Designing a nanobody against a bacterial inorganic diphosphatase

Target sequence: MNTRASRLSDLDPIDSANECINVVIETPRGARTKLAYDRERAAFVVKKVLPQGMSFPFDFGFIPSTAGDDGDPLDVLVLMDEPVPIGTVVPSRLIGVIEAVQTEKDGEEEENHRIIAVSEACELFAQVRKLADLPDAVTAQIEHFFISYNEQAGKKFEPTARSGRKRAEKILEQGRRRRGHRGRKKARAERSR

Starting nanobody, numbered sequentially rather than by an antibody scheme: EVQLLESGGGLVQAGDSLRLSCAASGRTFVFYDMGWFRQAPGKEREFVAAIDFGGSITYYADSVKGRFTISRDNAKNTVYLQMNSLKPEDTAIYYCAALPLFYSSGGISAKLVEYWGQGTQVTVSS

The predicted pose of the binder on its target:
């Protein structure tokens, strides 16, 4: 079979057999070390180490073969029972999105949405079908994590809306189209996060 | 809202073991990290141990590492603290606590706790 997709970022974003998305995990729940997939090296590289007492509340990764406004693949938080190893492909269903604007150190603003998904293998959150099924406090805690995370890097993360699955699907489709036009994205996006 | 009720405290001798239990009521137990804090006479409540909502990630105060083990059973809405090799310094009222999923720098402190249990006394004699 053709194996031209030798890079994790080039995998199919859709798991057609399960009618869900594929998420490549970069940073497991509980980790303080932020990892990111480097397409050129086909490897995970250390981006930063969070302060003591600060760790990712859920597994964090990306949807392959997508690009956001910043040129990077779309970021996803994945709810699941157990954290998984770095580089694991997790078939997941979308439940919504935390829409946000991120202001970089130089004052440039970009959309920096956080898609929320549940692993298809997850039993603990099997009944969570939409973002509103999470207690407001849990969603607020996710927002506060990213606000604090970006503040530590001198950036401002501003949640603007909590939106449902349809909005998340639209963002995904836009990200798939942007990937087809990746050559037009500029270097500025490489520093976004 | 969550209600927490501890049990399993008592009087033991140094070197003994005890297992504390915390029964949680309420439909949102799985959305909390859980922890144990303790308060000795004349002191403030101090962190002992915490466990994430899924049960796989644990945190311990340096004073109890290697001796205490926190666990949770999400099917029974219950949190446990297995306390081995108990010392007189472990004498305190032990409180079960519901914690948010995210807490910023400075470690886990009593100020983060959203819900407290009533407490159970543990007394370790020499």
């Amino acid at each position: 079979m053709n194996t031209r997709a030798s890079r994790l970022s080039d995998l199919d974003p859709i798991d057609s057999a399960n009618e869900c998305i594929n998420v490549v995990i970069e940073t497991p729940r509980g980790a303080r070390t932020k990892l990111a997939y480097d397409r050129e090296r086909a490897a995970f590289v250390v981006k930063k180490v969070l302060p003591q007492g600060m760790s990712f509340p859920f597994d964090f990764g990306f949807i392959p073969s997508t690009a956001g406004d910043d040129g990077d693949p779309l970021d996803v938080l994945v709810l699941m029972d157990e954290p998984v190893p770095i580089g694991t492909v997790v078939p997941s269903r979308l439940i919504g999105v935390i829409e946000a604007v991120q202001t970089e150190k130089d004052g440039e603003e970009e959309e920096n949405h956080r898609i929320i998904a549940v692993s298809e293998a997850c039993e603990l959150f099997a009944q969570v079908r939409k973002l509103a099924d999470l207690p407001d406090a849990v969603t607020a805690q996710i927002e506060h994590f990213f606000i604090s995370y970006n503040e530590q890097a001198g950036k401002k993360f501003e949640p603007t809306a909590r939106s449902g699955r349809k909005r998340a699907e639209k963002i995904l489709e836009q990200g798939r189209r942007r990937r087809g036009h990746r050559g037009r994205k500029k270097a500025r996006a490489e520093r976004s996060r | 809202e969550v209600q927490l009720l501890e049990s399993g405290g008592g009087l033991v001798q140094a070197g003994d073991s005890l297992r504390l239990s915390c029964a949680a009521s309420g439909r949102t137990f799985v959305f909390y990290d859980m922890g144990w804090f303790r308060q000795a006479p004349g002191k403030e409540r101090e962190f002992v141990a915490a466990i994430d909502f899924g049960g796989s990630i644990t945190y311990y105060a340096d004073s109890v590492k290697g001796r205490f083990t926190i666990s949770r059973d999400n099917a029974k809405n219950t949190v446990y603290l297995q306390m081995n090799s108990l010392k007189p310094e472990d004498t305190a009222i032990y409180y079960c606590a519901a914690l948010p999923l995210f807490y910023s720098s400075g470690g886990i402190s009593a100020k983060l706790v959203e819900y407290w249990g009533q407490g159970t006394q543990v007394t370790v004699s020499s």

Nothing here has been measured in a lab: the structures and the outcomes are all computed predictions.

Round 1. The substitutions are I57P and L101F. Binder I57, in CDR2, rests against target R29 and P83. Binder L101, in CDR3, contacts target F58 and V138, with a backbone hydrogen bond to Q141. Is this variant predicted to bind more tightly than the starting design? Prediction: No, binding is weaker, and the starting design remains the current lead. The variant has no reliable placement on the target. Proline may strain CDR2, or phenylalanine may crowd the leucine's site, but the two effects cannot be separated.

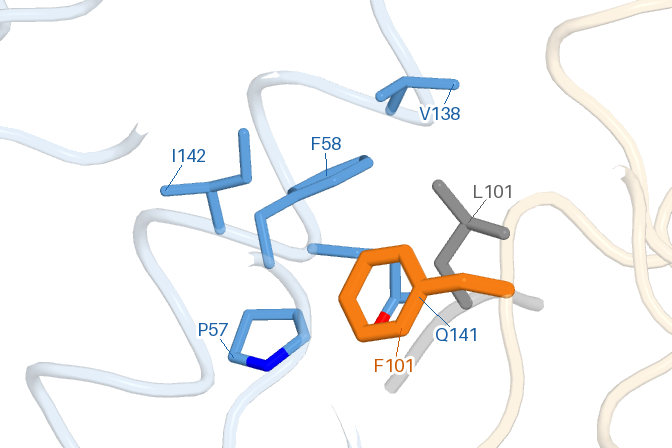
L101F near target F58, V138 and Q141, with the old side chain in gray, the new one in orange and target residues in blue. Here and below, any dashes link polar atoms that lie close in one sampled model; only those that persist from model to model count as bonds in the text.

Round 2. This round combines D52E, Y103G and G106D. Binder D52, in CDR2, forms a salt bridge with target R29. In CDR3, Y103 only brushes target G53 and M54, and G106 grazes target Q52. What is the expected effect on binding? Prediction: Negative. The current lead stays, and the variant's position is uncertain. Glutamate keeps the charge but may be too long for the salt bridge, while removing one glycine and adding another could reshape CDR3.

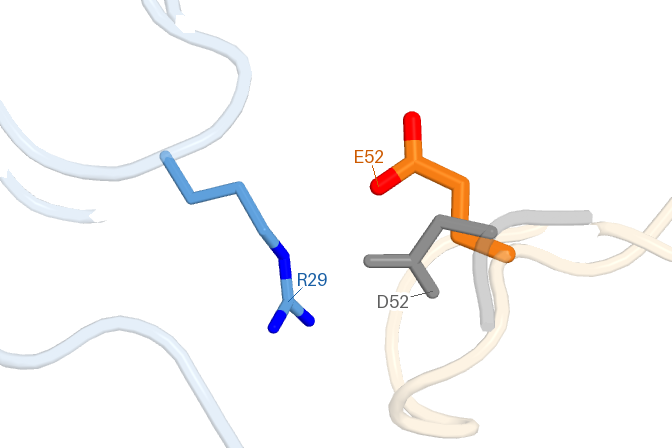
D52E beside target R29.

Round 3. The only substitution is F53M. Binder F53, in CDR2, lies against target R29, F58, L124 and F125. Is the change neutral for modelled binding? Prediction: No, it is detrimental, so it is dropped. No trustworthy pose emerges. Methionine is also hydrophobic, which suggests that this site needs something more: probably a flat, rigid ring to fit among the target's aromatic residues and arginine.

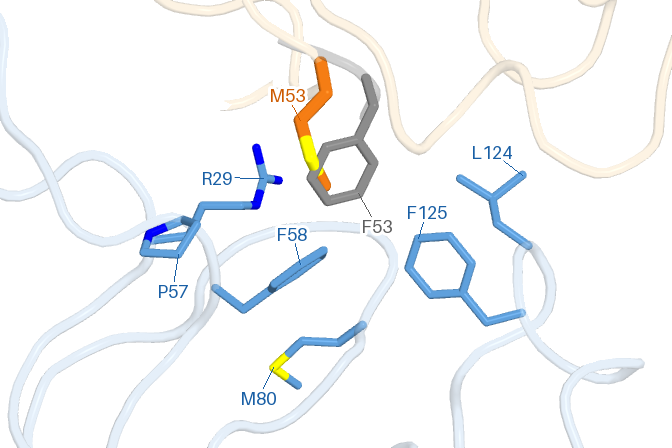
F53M among target R29, F58, L124 and F125.

Round 4. Here I57P is paired with P100H. Binder I57 touches target R29 and P83, and binder P100, in CDR3, sits against Q141 on a target helix. Suppose both substitutions were present. Would the nanobody be expected to bind more poorly? Prediction: Yes, and neither is kept. The binding arrangement is unresolved. I57P has now appeared in two losing variants, though never alone, and replacing P100 could also loosen CDR3 by removing a backbone constraint.

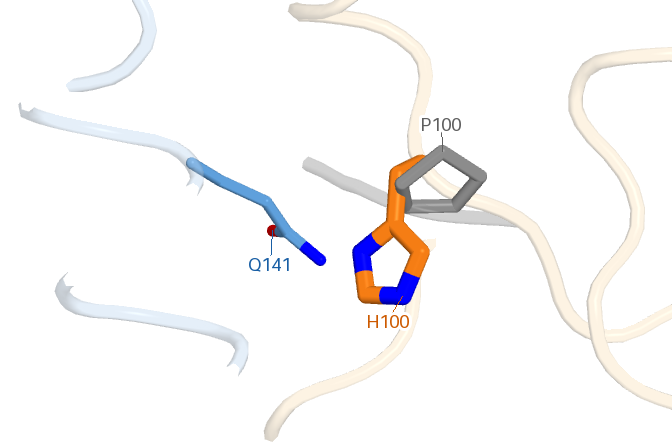
P100H near target Q141, with the variant laid onto the earlier design's pose.

Round 5. L101D and S104N both alter CDR3. Binder L101 meets target F58 and V138 and bonds through its backbone to Q141, while binder S104 just reaches target G53. Does the pair give tighter predicted binding than the current lead? Prediction: No, binding is weaker, and the lead is unchanged. The variant cannot be placed with confidence. Aspartate is the likelier culprit, since a charge is costly to bury against nonpolar side chains, but S104N may contribute.

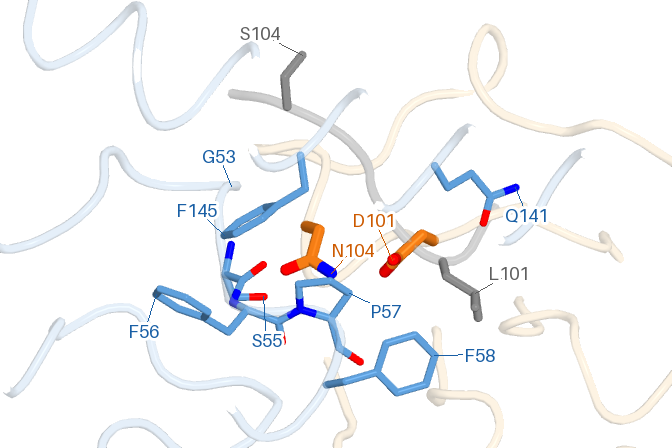
L101D and S104N near target G53, F58 and Q141, with the variant laid onto the earlier design's pose.

Round 6. The substitutions are F31D, F53L and G106A. Binder F31, in CDR1, covers target F125, L134, P135 and V138. Binder F53 contacts target R29, F58, L124 and F125, and binder G106 skims target Q52. What is the computed effect on binding? Prediction: Negative, so all three are discarded. There is no dependable pose to inspect. Losing two aromatic rings and putting a charge on a hydrophobic patch could each account for the result.

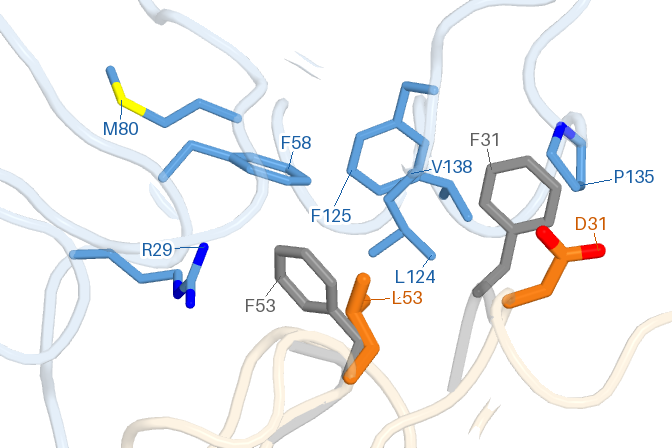
F53L and F31D near target F58, F125, P135 and V138, with the variant laid onto the earlier design's pose.

Round 7. F53N comes with Y103D and S105V. Binder F53 occupies the site formed by target R29, F58, L124 and F125. In CDR3, Y103 lightly touches target G53 and M54, and S105 lightly touches target Q52 and G53. Is this set expected to be neutral for binding? Prediction: No, it is detrimental, and the current lead stands. The model settles on no clear pose. Small, polar asparagine probably fills the ring's site badly, although the CDR3 substitutions may share the blame.

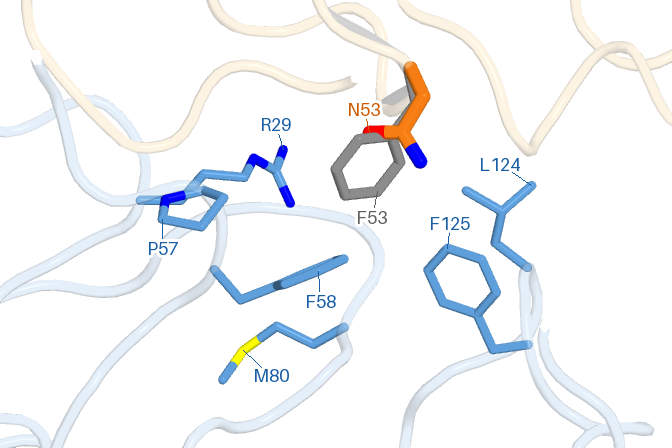
F53N among target R29, F58, L124 and F125, with the variant laid onto the earlier design's pose.

Round 8. F31Y and F53Y each add a hydroxyl to a ring. Binder F31 lies on target F125, L134, P135 and V138, and binder F53 on target R29, F58, L124 and F125. Suppose both were present. Would predicted binding be poorer? Prediction: No, it is better, and this variant becomes the current lead. Binder Y53 keeps the old contacts and adds hydrogen bonds to target R29 and the backbone of M80. Binder Y31 keeps its patch apart from target V138. The new hydrogen bonds plausibly explain the gain, since tyrosine supplies them without giving up the ring, but neither substitution is tested alone.

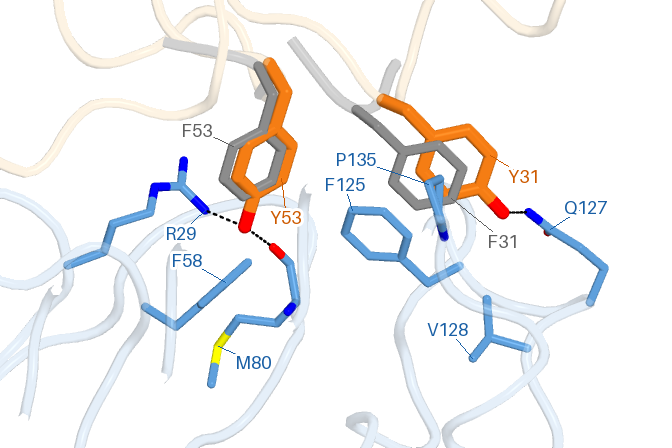
F53Y and F31Y with target R29, F58, M80, F125 and P135.

Round 9. The substitutions are Y53W and Y103M. Binder Y53 has its ring against target R29, F58, L124 and F125, and hydrogen bonds to R29 and the M80 backbone. Binder Y103 makes only glancing contact with target G53, M54 and S55. Is the variant modelled to bind more tightly than the current lead? Prediction: No, binding is far weaker, and both are rejected. No convincing pose is found. Tryptophan lacks the hydroxyl and may be too large for the site, though Y103M could matter as well.

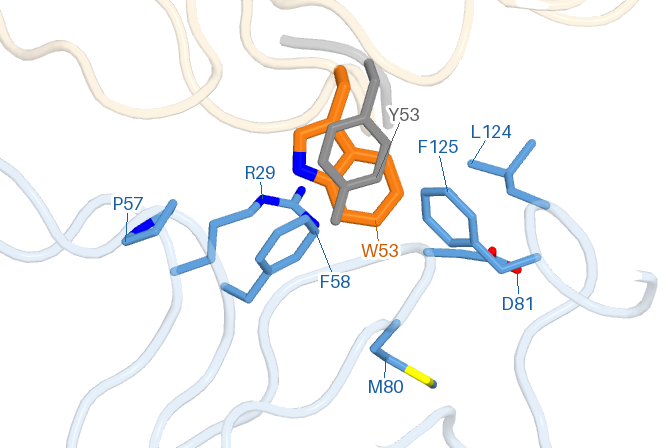
Y53W among target R29, F58, M80, L124 and F125.

Round 10. Y31T is made alone. Binder Y31 rests on target F125, L134 and P135. What does this do to predicted binding? Prediction: Negative, and strongly so. The lead keeps Y31. The variant's placement is unreliable, but the loss belongs to this one substitution. Threonine is short and partly polar, and probably cannot reach across the hydrophobic patch.

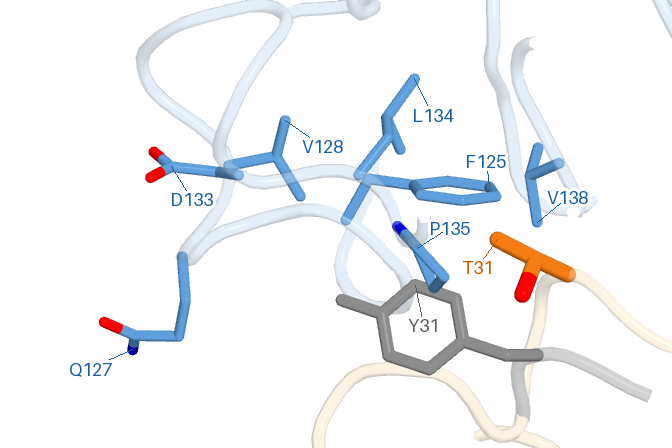
Y31T near target F125, L134, P135 and V138.

Round 11. Y53K is paired with S105Q. Binder Y53 contacts target R29, F58, L124 and F125 and hydrogen bonds to R29 and the M80 backbone, while binder S105 grazes target G53. Is the pair neutral for computed binding? Prediction: No, it is highly detrimental and is not carried forward. The complex has no well-defined arrangement. Lysine removes the ring and would bring a positive charge close to target R29, a likely penalty, though the share due to S105Q is unknown.

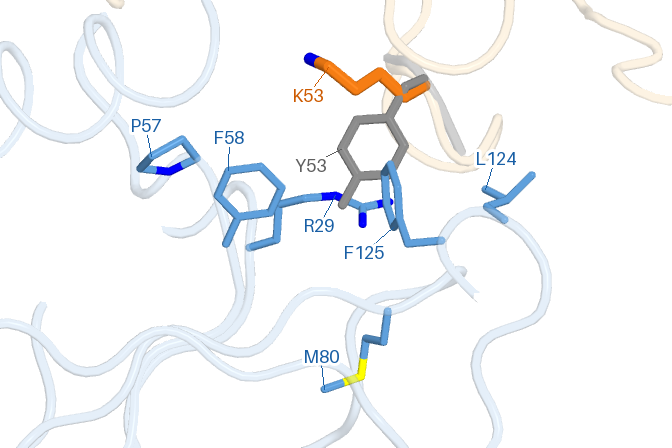
Y53K near target R29, F58, M80 and F125, with the variant laid onto the earlier design's pose.

Round 12. The single substitution is S105A, at a CDR3 position that only brushes target G53. Suppose it were present. Would the nanobody be a poorer binder in the model? Prediction: No, a better one, and it becomes the current lead. Binder A105 sits against target P51, and neighbouring binder G106 gains a backbone-to-backbone hydrogen bond with target Q52. The small nonpolar side chain seems to let this stretch of CDR3 settle against the target.

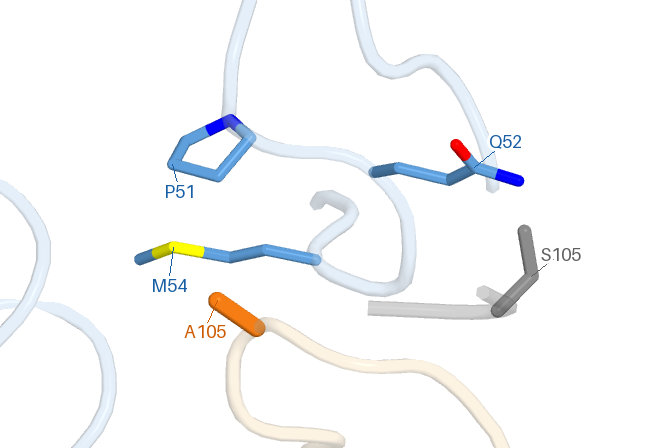
S105A near target P51, Q52 and M54, with the old binder laid onto the new pose.

Round 13. This round combines Y31M, F102I and A105S, which restores the serine. In the current lead, binder Y31 contacts target F125, L134, P135 and V138. Binder F102, in CDR3, lies on target M54, H144 and F145, and binder A105 on target P51. Is tighter binding predicted? Prediction: Yes, much tighter, and all three pass into the new lead. Binder M31 meets target F125, V128 and P135, so a long nonpolar chain appears able to replace the ring. Binder I102 only skims target P57, and binder S105 forms a backbone-to-backbone hydrogen bond with target G53. Binder T28 and Y32 gain contact with target P135, and binder P100 with target A137. Three links are lost: binder V30 with target F125, binder Y53 with target F58, and the hydrogen bond from binder S56 to target E82. Binder Y103 now covers the surface that F102 leaves. A rearranged CDR3 may therefore underlie the gain, but no single substitution can take the credit.

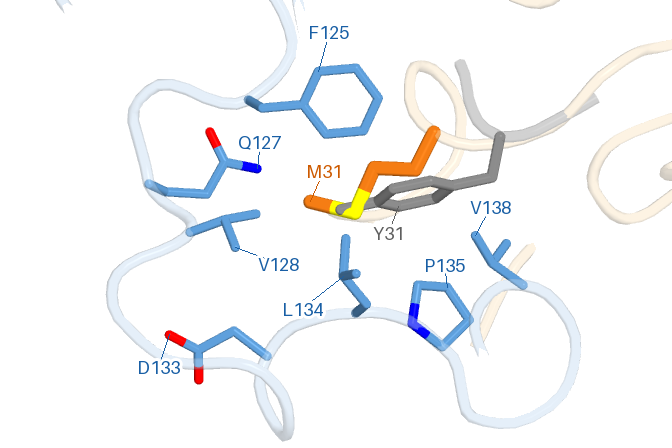
Y31M near target F125, V128, L134 and P135.

Round 14. The substitutions are S56W and I102L. Binder S56, in CDR2, lightly touches target R29, E82 and P83, and binder I102 is at the edge of target P57. What is the expected effect on binding? Prediction: Negative, by a wide margin, so the current lead holds. The variant lacks a credible pose, and the slight contacts of the old residues explain little. Tryptophan may not fit beside target R29, or leucine may change the shape of CDR3.

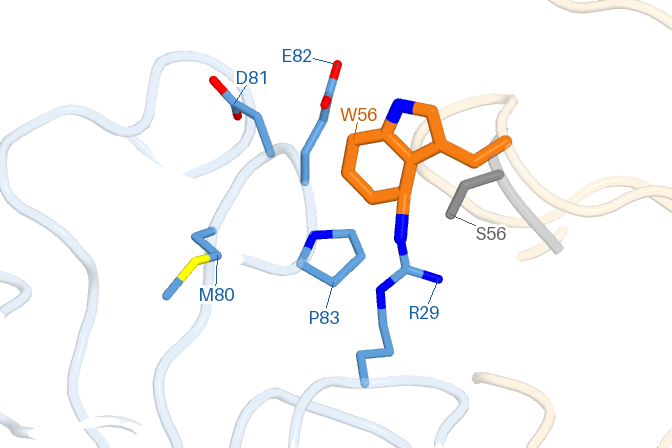
S56W near target R29, E82 and P83.

Round 15. Y103M is made alone. Binder Y103 lies against target M54, P57, Q141, H144 and F145, with a backbone-to-backbone hydrogen bond to target S55. Is the substitution neutral for predicted binding? Prediction: No, it is very detrimental, and the lead keeps Y103. Binder M103 retains the backbone bond and touches target P57, Q141 and F145, but not M54 or H144. Binder S105 loses its bond to target G53, and binder L112 its contact with target Q141. New contacts of binder Y53 with target F58, and of binder L101 with target Q141, do not make up for this. The broad tyrosine ring probably both fills the site and holds the loop in place.

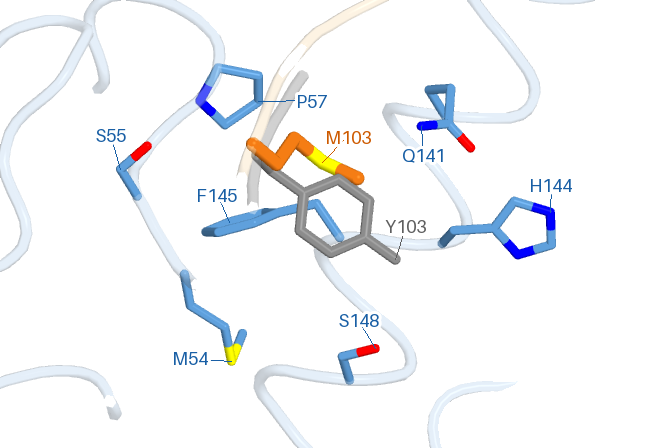
Y103M among target M54, S55, P57, Q141, H144 and F145.

The best design overall comes from round 13 and differs from the start by F31M, F53Y and F102I. Its modelled interface is confident, and it is predicted to bind far better than the starting design.

Final sequence: EVQLLESGGGLVQAGDSLRLSCAASGRTFVMYDMGWFRQAPGKEREFVAAIDYGGSITYYADSVKGRFTISRDNAKNTVYLQMNSLKPEDTAIYYCAALPLIYSSGGISAKLVEYWGQGTQVTVSS

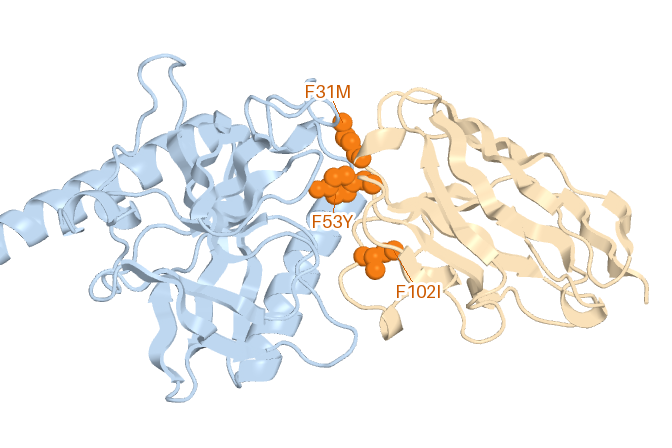
The whole final complex, with the target in pale blue, the binder in pale orange and side chains that differ from the start as orange spheres.

What does this target want from a binder? Around target R29, the predictions favor aspartate at binder position 52 for the salt bridge and tyrosine at 53, whose ring lies on target L124 and F125 while its hydroxyl reaches R29 and the M80 backbone. On the patch around target F125 and P135, they favor a sizeable, largely nonpolar side chain at binder position 31, such as methionine, tyrosine or phenylalanine.

In CDR3, the favored design has P100 and L101 against the target helix that carries Q141, isoleucine at 102, and tyrosine at 103 spanning target M54, H144 and F145. Binder position 105 is small, either serine or alanine, in a stretch that pairs with the target's backbone.

The clearest things to avoid, each tested alone, are threonine at binder position 31, methionine at 53 and, in the final arrangement, methionine at 103. The predictions also argue against charges at 31, 53 or 101, proline at 57, and tryptophan at 53 or 56, though these appear only alongside other substitutions.